# Side-chain changes in a nanobody directed at a PemK-like protein

The starting design is a 116-residue nanobody (VHH) modelled against a PemK-like protein from Acidithiobacillus, where it lies along a helix near the target's C-terminus. All structures and binding outcomes described here are computed predictions, not assay results.

Target sequence: MNIERMDPGDVVYGPFPAKVIKDATKMNHYCLVLSVDRDSGLFLAAIGTSNHIDSSPLPTELLVSRQEDIRKAKLKKPTRFDVSEMAWLSADVFVECGNIRFSQKLIYGFFKSCKAAGLLKEEEYD

Starting nanobody: QVQLQESGGGLVQAGGSLRLSCVASGRLSPDYPWVWFRQAPGKERKFVAAILGIFIIYAESVKGRFTISRDNAKNTVHLQMNSLKPEDTAVYYCHSDDYDSDDGYWGKGTQVTVSS

In silico complex, binder last:
Amino acid sequence: MNIERMDPGDVVYGPFPAKVIKDATKMNHYCLVLSVDRDSGLFLAAIGTSNHIDSSPLPTELLVSRQEDIRKAKLKKPTRFDVSEMAWLSADVFVECGNIRFSQKLIYGFFKSCKAAGLLKEEEYD
Amino acid sequence: QVQLQESGGGLVQAGGSLRLSCVASGRLSPDYPWVWFRQAPGKERKFVAAILGIFIIYAESVKGRFTISRDNAKNTVHLQMNSLKPEDTAVYYCHSDDYDSDDGYWGKGTQVTVSS
């Protein structure tokens, strides 16, 4: 897809590097868009998986498991996005699916997982 | 107890611009997101834009027109609203959540009215 159409909170489908995923045998995954760099044509992707969906998500993970949320995000099944397993990827080999911006719960979950993964720099506290 | 206060609302012609501000009375951690919501009469409250560090999210209906920004030194978040449309008419609320609270911190709201 075109990088100009891509935004944080998008759900996209495409190839994710196997070296980042210890147990992944598939080339293509649903991914959550964390950030977009339009100058480079790259986006920061968190991998999605349907494995161990009954387990509580780790603090670095965003779980989309309610049927209404799955449908609105245009996922095929319950999906766990692991923000700790991320890569900068080219948008041109990905397909647009949906997004998680329709839900306040998922938006706050997005930020919580990013914070837990250490993607935030501390600001002035004083 | 943190209190949030919105300002900058008003009446504007379609195609015009407004800049909303939200000021916190106490210091919020940089780890807490700031979120703008809006609520039109008789409608449910809807997400508009959110910021946490480098991560920014917009609702599809405002993408390309609205810009959220944060000034940590002034404990303030801004929402620059350009190319305003009548469907943007709503009370705009500022919210921040420490992730442990059911309610988080809400402002009282500021009215934005866009006339054609």

Numbering is sequential along each chain and follows no antibody scheme. The target helix presents two central aromatic residues: Tyr108, met by binder Pro33, Val35, His95 and Asp97, and Phe111, met by binder Pro33, Ala50, Leu52, Phe55 and Ile57. Around this core, binder Asp31, Glu60 and Lys63 form salt bridges with target Lys115, Arg101 and Asp7, respectively.

Each mutant is built on and compared with the parent sequence, meaning the best design up to that point.

## R27Y

Binder Arg27, in CDR1, rests against target Tyr125 and is changed to tyrosine. Binding-wise, the R27Y mutant is predicted to be essentially unchanged, and the parent sequence is kept. Tyr27 makes no lasting contact with the target, which suggests that the arginine's peripheral contact contributes little.

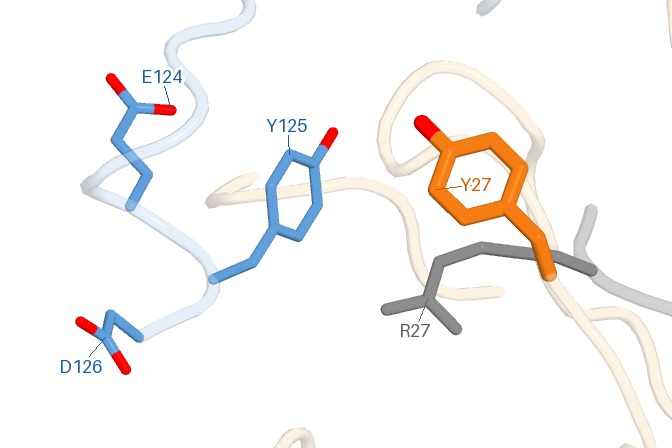
R27Y near target Glu124, Tyr125 and Asp126, with the old side chain in gray, the new one in orange and target residues in blue. In every panel, a dashed line is a polar contact in that particular model; a bond that most other predictions lack is treated as absent in the text.

## Y99I

Isoleucine replaces binder Tyr99, a CDR3 residue that touches target Lys112. The short version for Y99I is likely no change in binding, so it is not retained. Ile99 reaches target Phe111 and Lys115 as well as Lys112, while binder His95 loses its packing against target Tyr108. These gains and losses may offset each other.

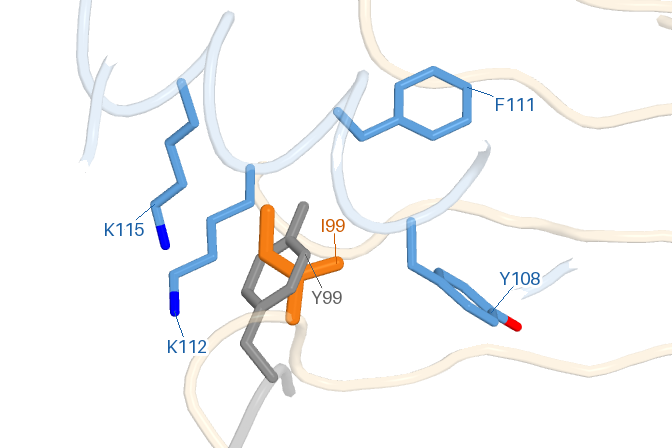
Y99I beside target Tyr108, Phe111, Lys112 and Lys115.

## L52V and D97I

Binder Leu52 in CDR2, which contacts target Phe111 and Leu120, becomes valine, and Asp97 in CDR3, which contacts target Tyr108, becomes isoleucine. If these changes were made, binding would probably be unaffected, and neither is kept. Both new residues hold the same partners. Binder Tyr99 gains target Phe111, but binder Pro33, Val35 and Phe55 each give up some contact with the central aromatics.

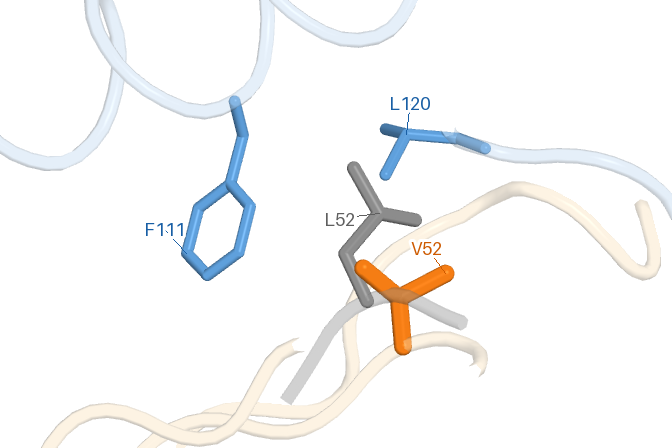
L52V beside target Phe111 and Leu120.

## L52F and Y99I

Phenylalanine replaces binder Leu52, next to target Phe111 and Leu120, and isoleucine replaces Tyr99, next to target Lys112. Predicted binding is about the same, and the parent sequence stands. Phe52 adds target Lys115, Ile99 spreads along the helix with a backbone hydrogen bond to Lys112, and binder Asp100 forms a salt bridge with Lys115. Packing lost by binder Pro33, Phe55 and His95 on the central aromatics may cancel these gains.

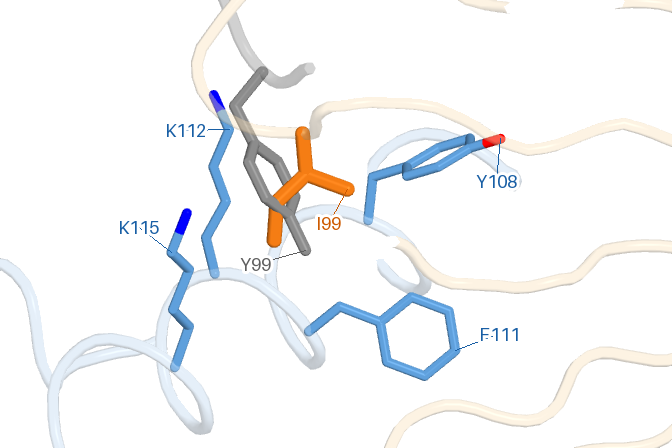
Y99I in the double mutant, with target Tyr108, Phe111, Lys112 and Lys115.

## D31E and D97N

Binder Asp31 in CDR1, salt-bridged to target Lys115, is lengthened to glutamate, and Asp97, against target Tyr108, becomes asparagine. In short, binding is likely unchanged, and the pair is set aside. The salt bridge and the Tyr108 contact both persist, so position 31 appears to accept either acid, and position 97 does not seem to need its charge here.

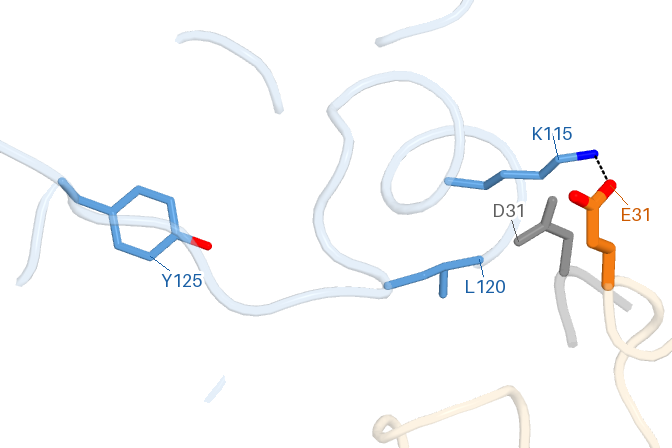
D31E near target Lys115, Leu120 and Tyr125.

## R27Y and P30N

In the binder's CDR1, Arg27 lies against target Tyr125 and Pro30 only grazes it. If they were changed to tyrosine and asparagine, binding would probably stay as it is, so the parent sequence remains. Neither new residue engages the target consistently, again suggesting that little depends on this edge of the interface.

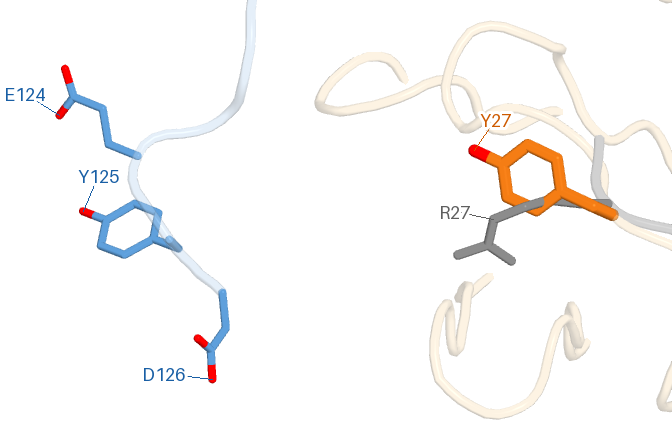
R27Y in the double mutant, with target Glu124, Tyr125 and Asp126.

## G53N

Binder Gly53 in CDR2, at the limit of contact with target Leu120, is changed to asparagine. In terms of binding, the mutant is predicted to match the parent sequence, and it is not adopted. Asn53 settles against Leu120, while binder Lys63 comes near the like-charged target Arg101. There appears to be room for a side chain here, but little reward for this one.

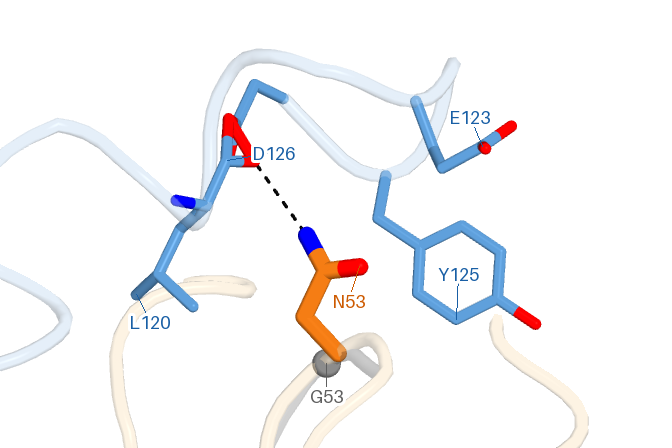
G53N near target Leu120, Glu123, Tyr125 and Asp126.

## I56S and Y99W

Serine replaces binder Ile56, a CDR2 residue that just brushes target Pro8, and tryptophan replaces Tyr99, beside target Lys112. The short version is likely no change in binding, and neither is carried forward. Ser56 remains marginal. Trp99 extends to target Phe111 and Lys115, but binder His95 loses its packing with target Tyr108, apparently the same trade that isoleucine makes.

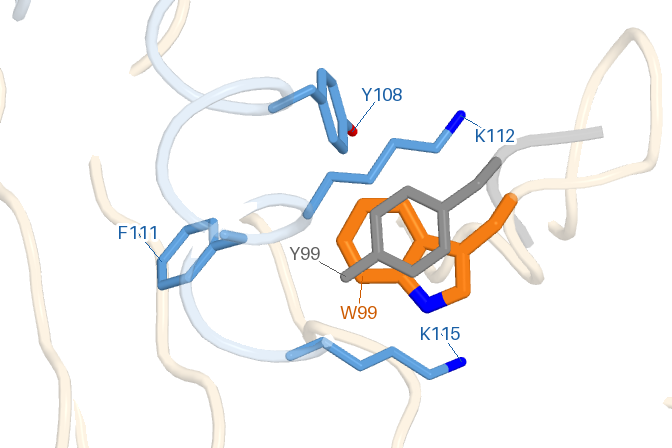
Y99W beside target Tyr108, Phe111, Lys112 and Lys115.

## L52V and Y99K

Binder Leu52, against target Phe111 and Leu120, becomes valine, and Tyr99, against target Lys112, becomes lysine. If these changes were made, binding would probably be compromised, and the mutant is dropped. The complex cannot be modelled reliably, so its contacts are unknown. Repulsion between Lys99 and target Lys112 and Lys115 is a plausible cause, since Val52 is tolerated alongside D97I, but neither change is examined alone.

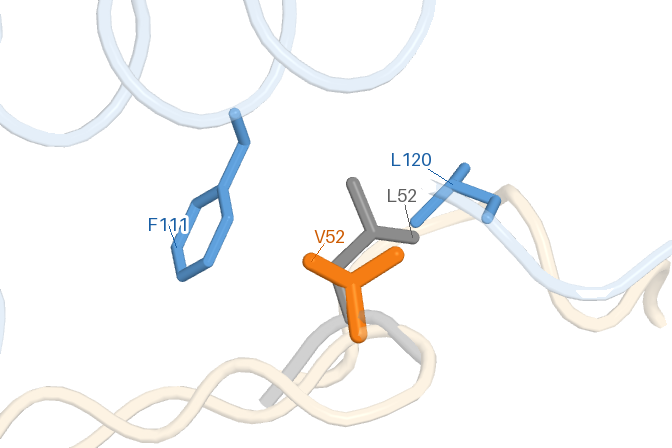
The L52V change with target Phe111 and Leu120.

## I57L

Binder Ile57 in CDR2 sits against target Arg101, Phe110 and Phe111 and is changed to its isomer, leucine. Binding-wise, the I57L mutant is predicted to be improved, and it becomes the parent sequence. Leu57 keeps those partners and also reaches Pro8 in a target loop. Moving the side-chain branch one carbon farther from the backbone probably lets the same hydrophobic volume fit this site more closely.

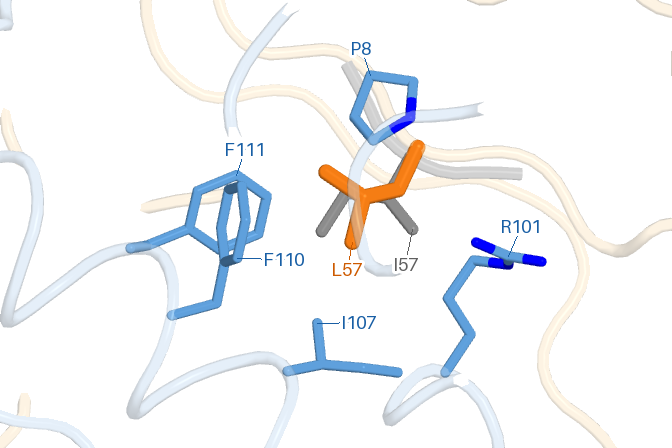
I57L among target Pro8, Arg101, Ile107, Phe110 and Phe111.

## I56T and L57I

Binder Ile56, in slight contact with target Pro8, becomes threonine, and Leu57, against target Pro8, Arg101, Phe110 and Phe111, reverts to isoleucine. In brief, binding is likely worse, so the parent sequence keeps Ile56 and Leu57. Ile57 touches target Ile107 but loses Pro8, and Thr56 stays peripheral. The reversion probably explains the decline, although a contribution from Thr56 cannot be excluded.

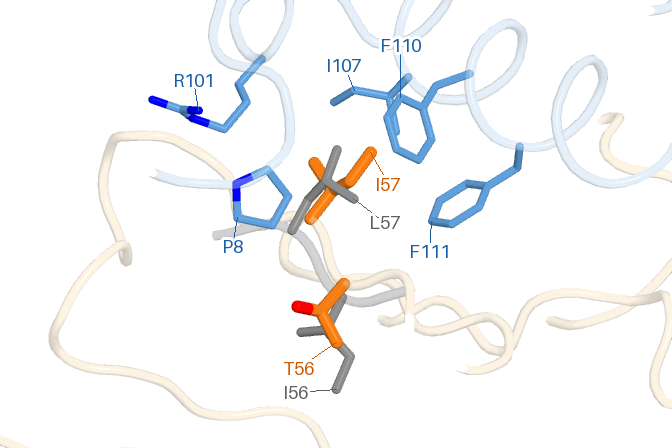
L57I and I56T with target Pro8, Arg101, Ile107, Phe110 and Phe111.

## L52F

Binder Leu52, which contacts target Phe111 and Leu120, is changed to phenylalanine on its own. If L52F were made, binding would probably be weakened, and the leucine stays. Phe52 keeps both partners and adds target Lys115, so the contacts do not explain the loss. The ring may be an awkward fit whose cost is masked in the earlier mutant carrying Ile57 and Ile99.

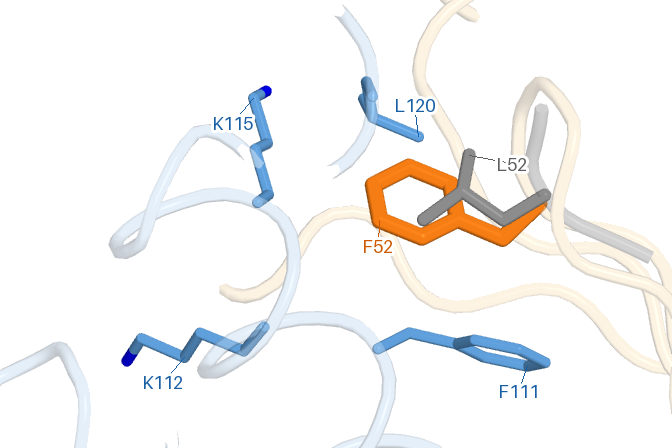
L52F beside target Phe111, Lys112, Lys115 and Leu120.

## F55L and D97E

Binder Phe55 in CDR2 covers target Leu34, Phe110, Phe111, Cys114, Leu119 and Leu120, and binder Asp97 touches target Tyr108. They become leucine and glutamate. Predicted binding is improved, and both changes join I57L in the parent sequence.

Leu55 retains only Phe111, Cys114 and Leu120, while Glu97 stays against Tyr108 and gains a hydrogen bond to target Gln104. Glutamate's extra methylene probably supplies the reach for that bond, and leucine may sit more easily in the hydrophobic patch despite covering less of it. The gain cannot be assigned to either change alone.

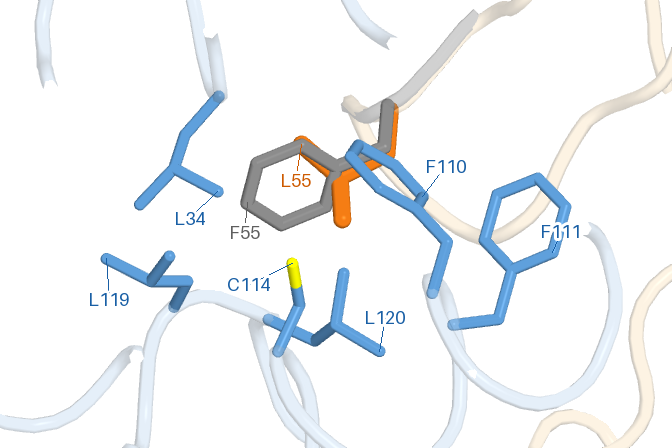
F55L among target Leu34, Phe110, Phe111, Cys114, Leu119 and Leu120.

## I54T and D102G

Threonine replaces binder Ile54 in CDR2, which skims target Leu119, and glycine replaces Asp102 in CDR3, which has no regular partner on the target. The short version is likely better binding, and both changes enter the parent sequence.

Thr54 only grazes target Leu120, and Gly102 remains out of regular contact. Elsewhere, target Tyr108 gains a backbone hydrogen bond with binder Glu97 and packing from binder Tyr99. The benefit therefore seems indirect, perhaps because the loops settle differently against the helix, and the share of each change is unknown.

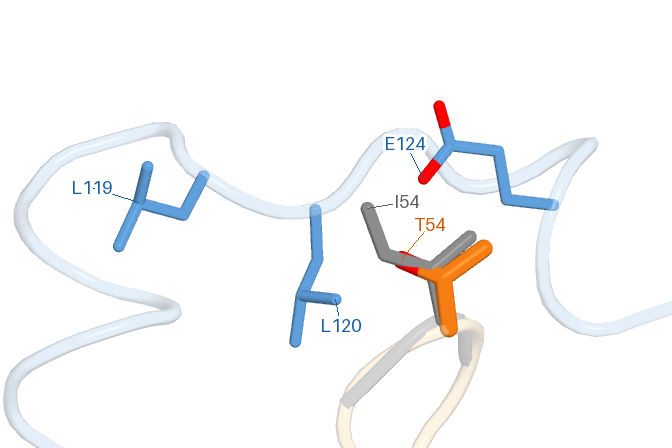
I54T near target Leu119, Leu120 and Glu124.

## G53R and Y99I

Binder Gly53, lightly touching target Leu120, becomes arginine, and Tyr99, now against target Tyr108, Phe111 and Lys112, becomes isoleucine. If this pair were introduced, binding would probably be much the same, and it is not kept. Arg53 meets target Leu120 and Glu123 and forms a salt bridge with Glu122, while Ile99 trades Tyr108 for target Lys115. Any gain may be offset by the loss of binder Glu97's hydrogen bonds and of a salt bridge from binder Asp100 to target Lys112.

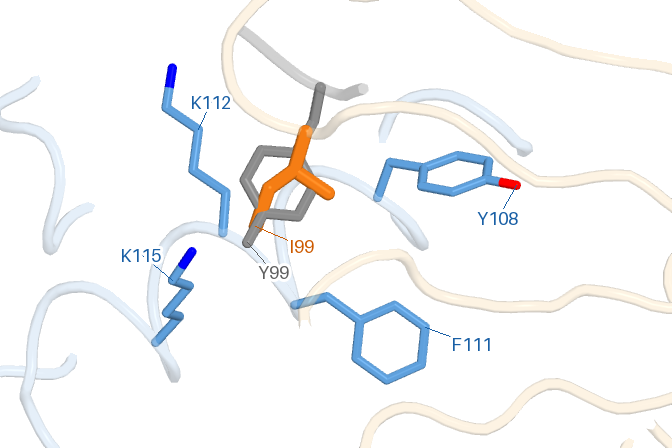
Y99I in this mutant, beside target Tyr108, Phe111, Lys112 and Lys115.

## S29N and L52F

Binder Ser29 in CDR1, which lacks a persistent target contact, becomes asparagine, and Leu52, against target Phe111 and Leu120, becomes phenylalanine. Binding-wise, the mutant is predicted to be severely impaired, and it is discarded. Asn29 finds no partner, and Phe52 again reaches target Lys115. Binder Asp31 loses its packing with Lys115, Glu97 its backbone hydrogen bond to target Tyr108, and Asp100 its salt bridge with target Lys112. Crowding by the ring would agree with the single L52F mutant, though Asn29 may add to the loss.

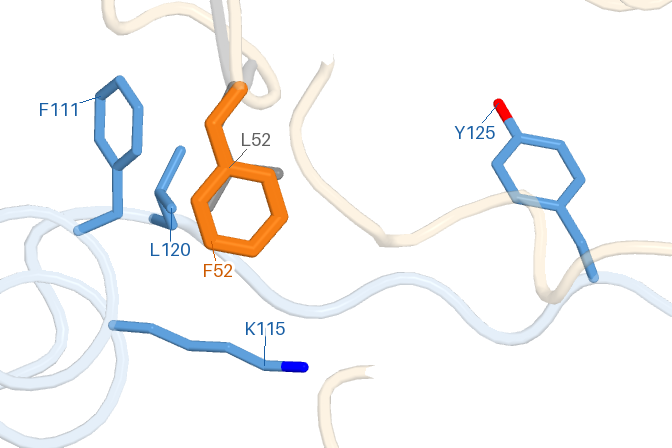
L52F with target Phe111, Lys115, Leu120 and Tyr125.

## P33A

Binder Pro33 in CDR1, which touches both Tyr108 and Phe111 of the target, is changed to alanine. In short, binding is likely much worse, and the proline is retained. Ala33 still contacts both rings, but binder Glu97 loses its hydrogen bonds, and binder Asp31 loses packing with target Lys115 and approaches the like-charged target Glu122. Proline restricts the backbone, so it probably holds the binder in a shape on which these other contacts depend.

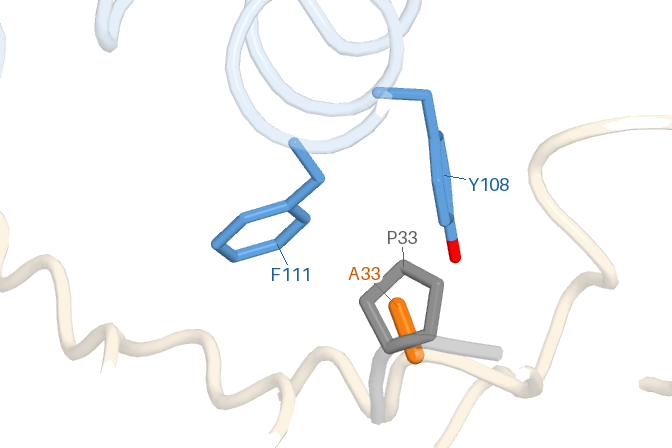
P33A beside target Tyr108 and Phe111.

## P33A and G53R

Alanine replaces binder Pro33, against target Tyr108 and Phe111, and arginine replaces Gly53, at the fringe of target Leu120. If both changes were made, binding would probably be badly compromised, so the parent sequence stands. Ala33 keeps its partners, and Arg53 touches target Glu122 and hydrogen-bonds to the backbone of Lys121. However, binder Asp31 again loses packing with target Lys115, and Tyr108 loses its backbone hydrogen bond with binder Glu97 and its contact with Tyr99. New contacts at the rim apparently cannot make up for the missing proline.

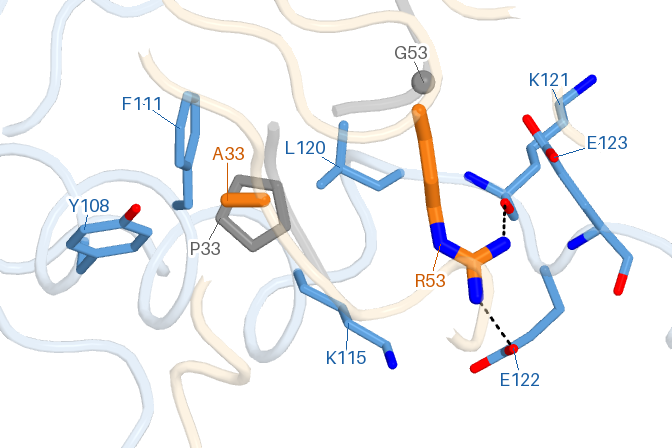
G53R and P33A with target Tyr108, Phe111, Lys115 and Leu120 through Glu123.

## The design carrying I54T, F55L, I57L, D97E and D102G

The best design overall carries these five changes. It is predicted to bind far better than the starting nanobody, and its interface is modelled with confidence.

Final sequence: QVQLQESGGGLVQAGGSLRLSCVASGRLSPDYPWVWFRQAPGKERKFVAAILGTLILYAESVKGRFTISRDNAKNTVHLQMNSLKPEDTAVYYCHSEDYDSGDGYWGKGTQVTVSS

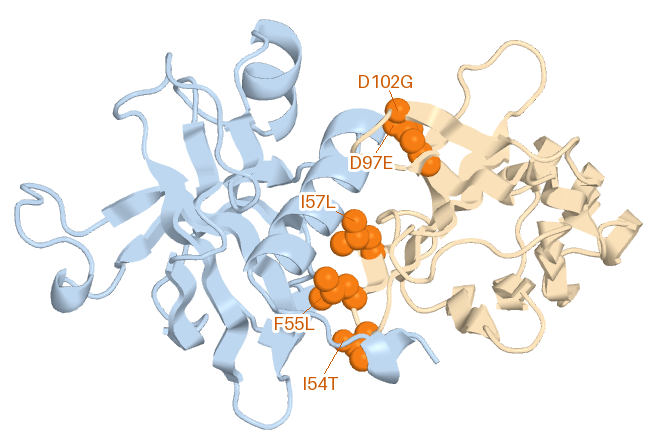
The whole final complex, with the target in pale blue, the binder in pale orange and the side chains that differ from the start as orange spheres.

## What the predictions favor against this target

The predictions favor a closely fitted, largely nonpolar surface over target Tyr108 and Phe111, with binder Pro33 spanning both. On the Phe111 side, they favor leucine at binder positions 52 and 57, the latter reaching target Pro8, and at position 55 when paired with Glu97. On the Tyr108 side, binder Val35 and Tyr99 provide packing, His95 provides a hydrogen bond, and Glu97 is long enough to reach target Gln104. Binder Thr54 and Gly102 are favored as a pair, probably through loop shape.

Around this core, the favored design keeps complementary charges, with binder Asp31 and Asp100 facing target Lys115 and Lys112, and binder Lys63 facing target Asp7. The predictions argue against alanine at binder position 33, phenylalanine at 52 and, less certainly, lysine at 99. Extra contacts from positions 53 and 99 bring no predicted gain in the mutants that change them, so preserving the fit around the target's two central aromatics appears to matter more than enlarging the interface.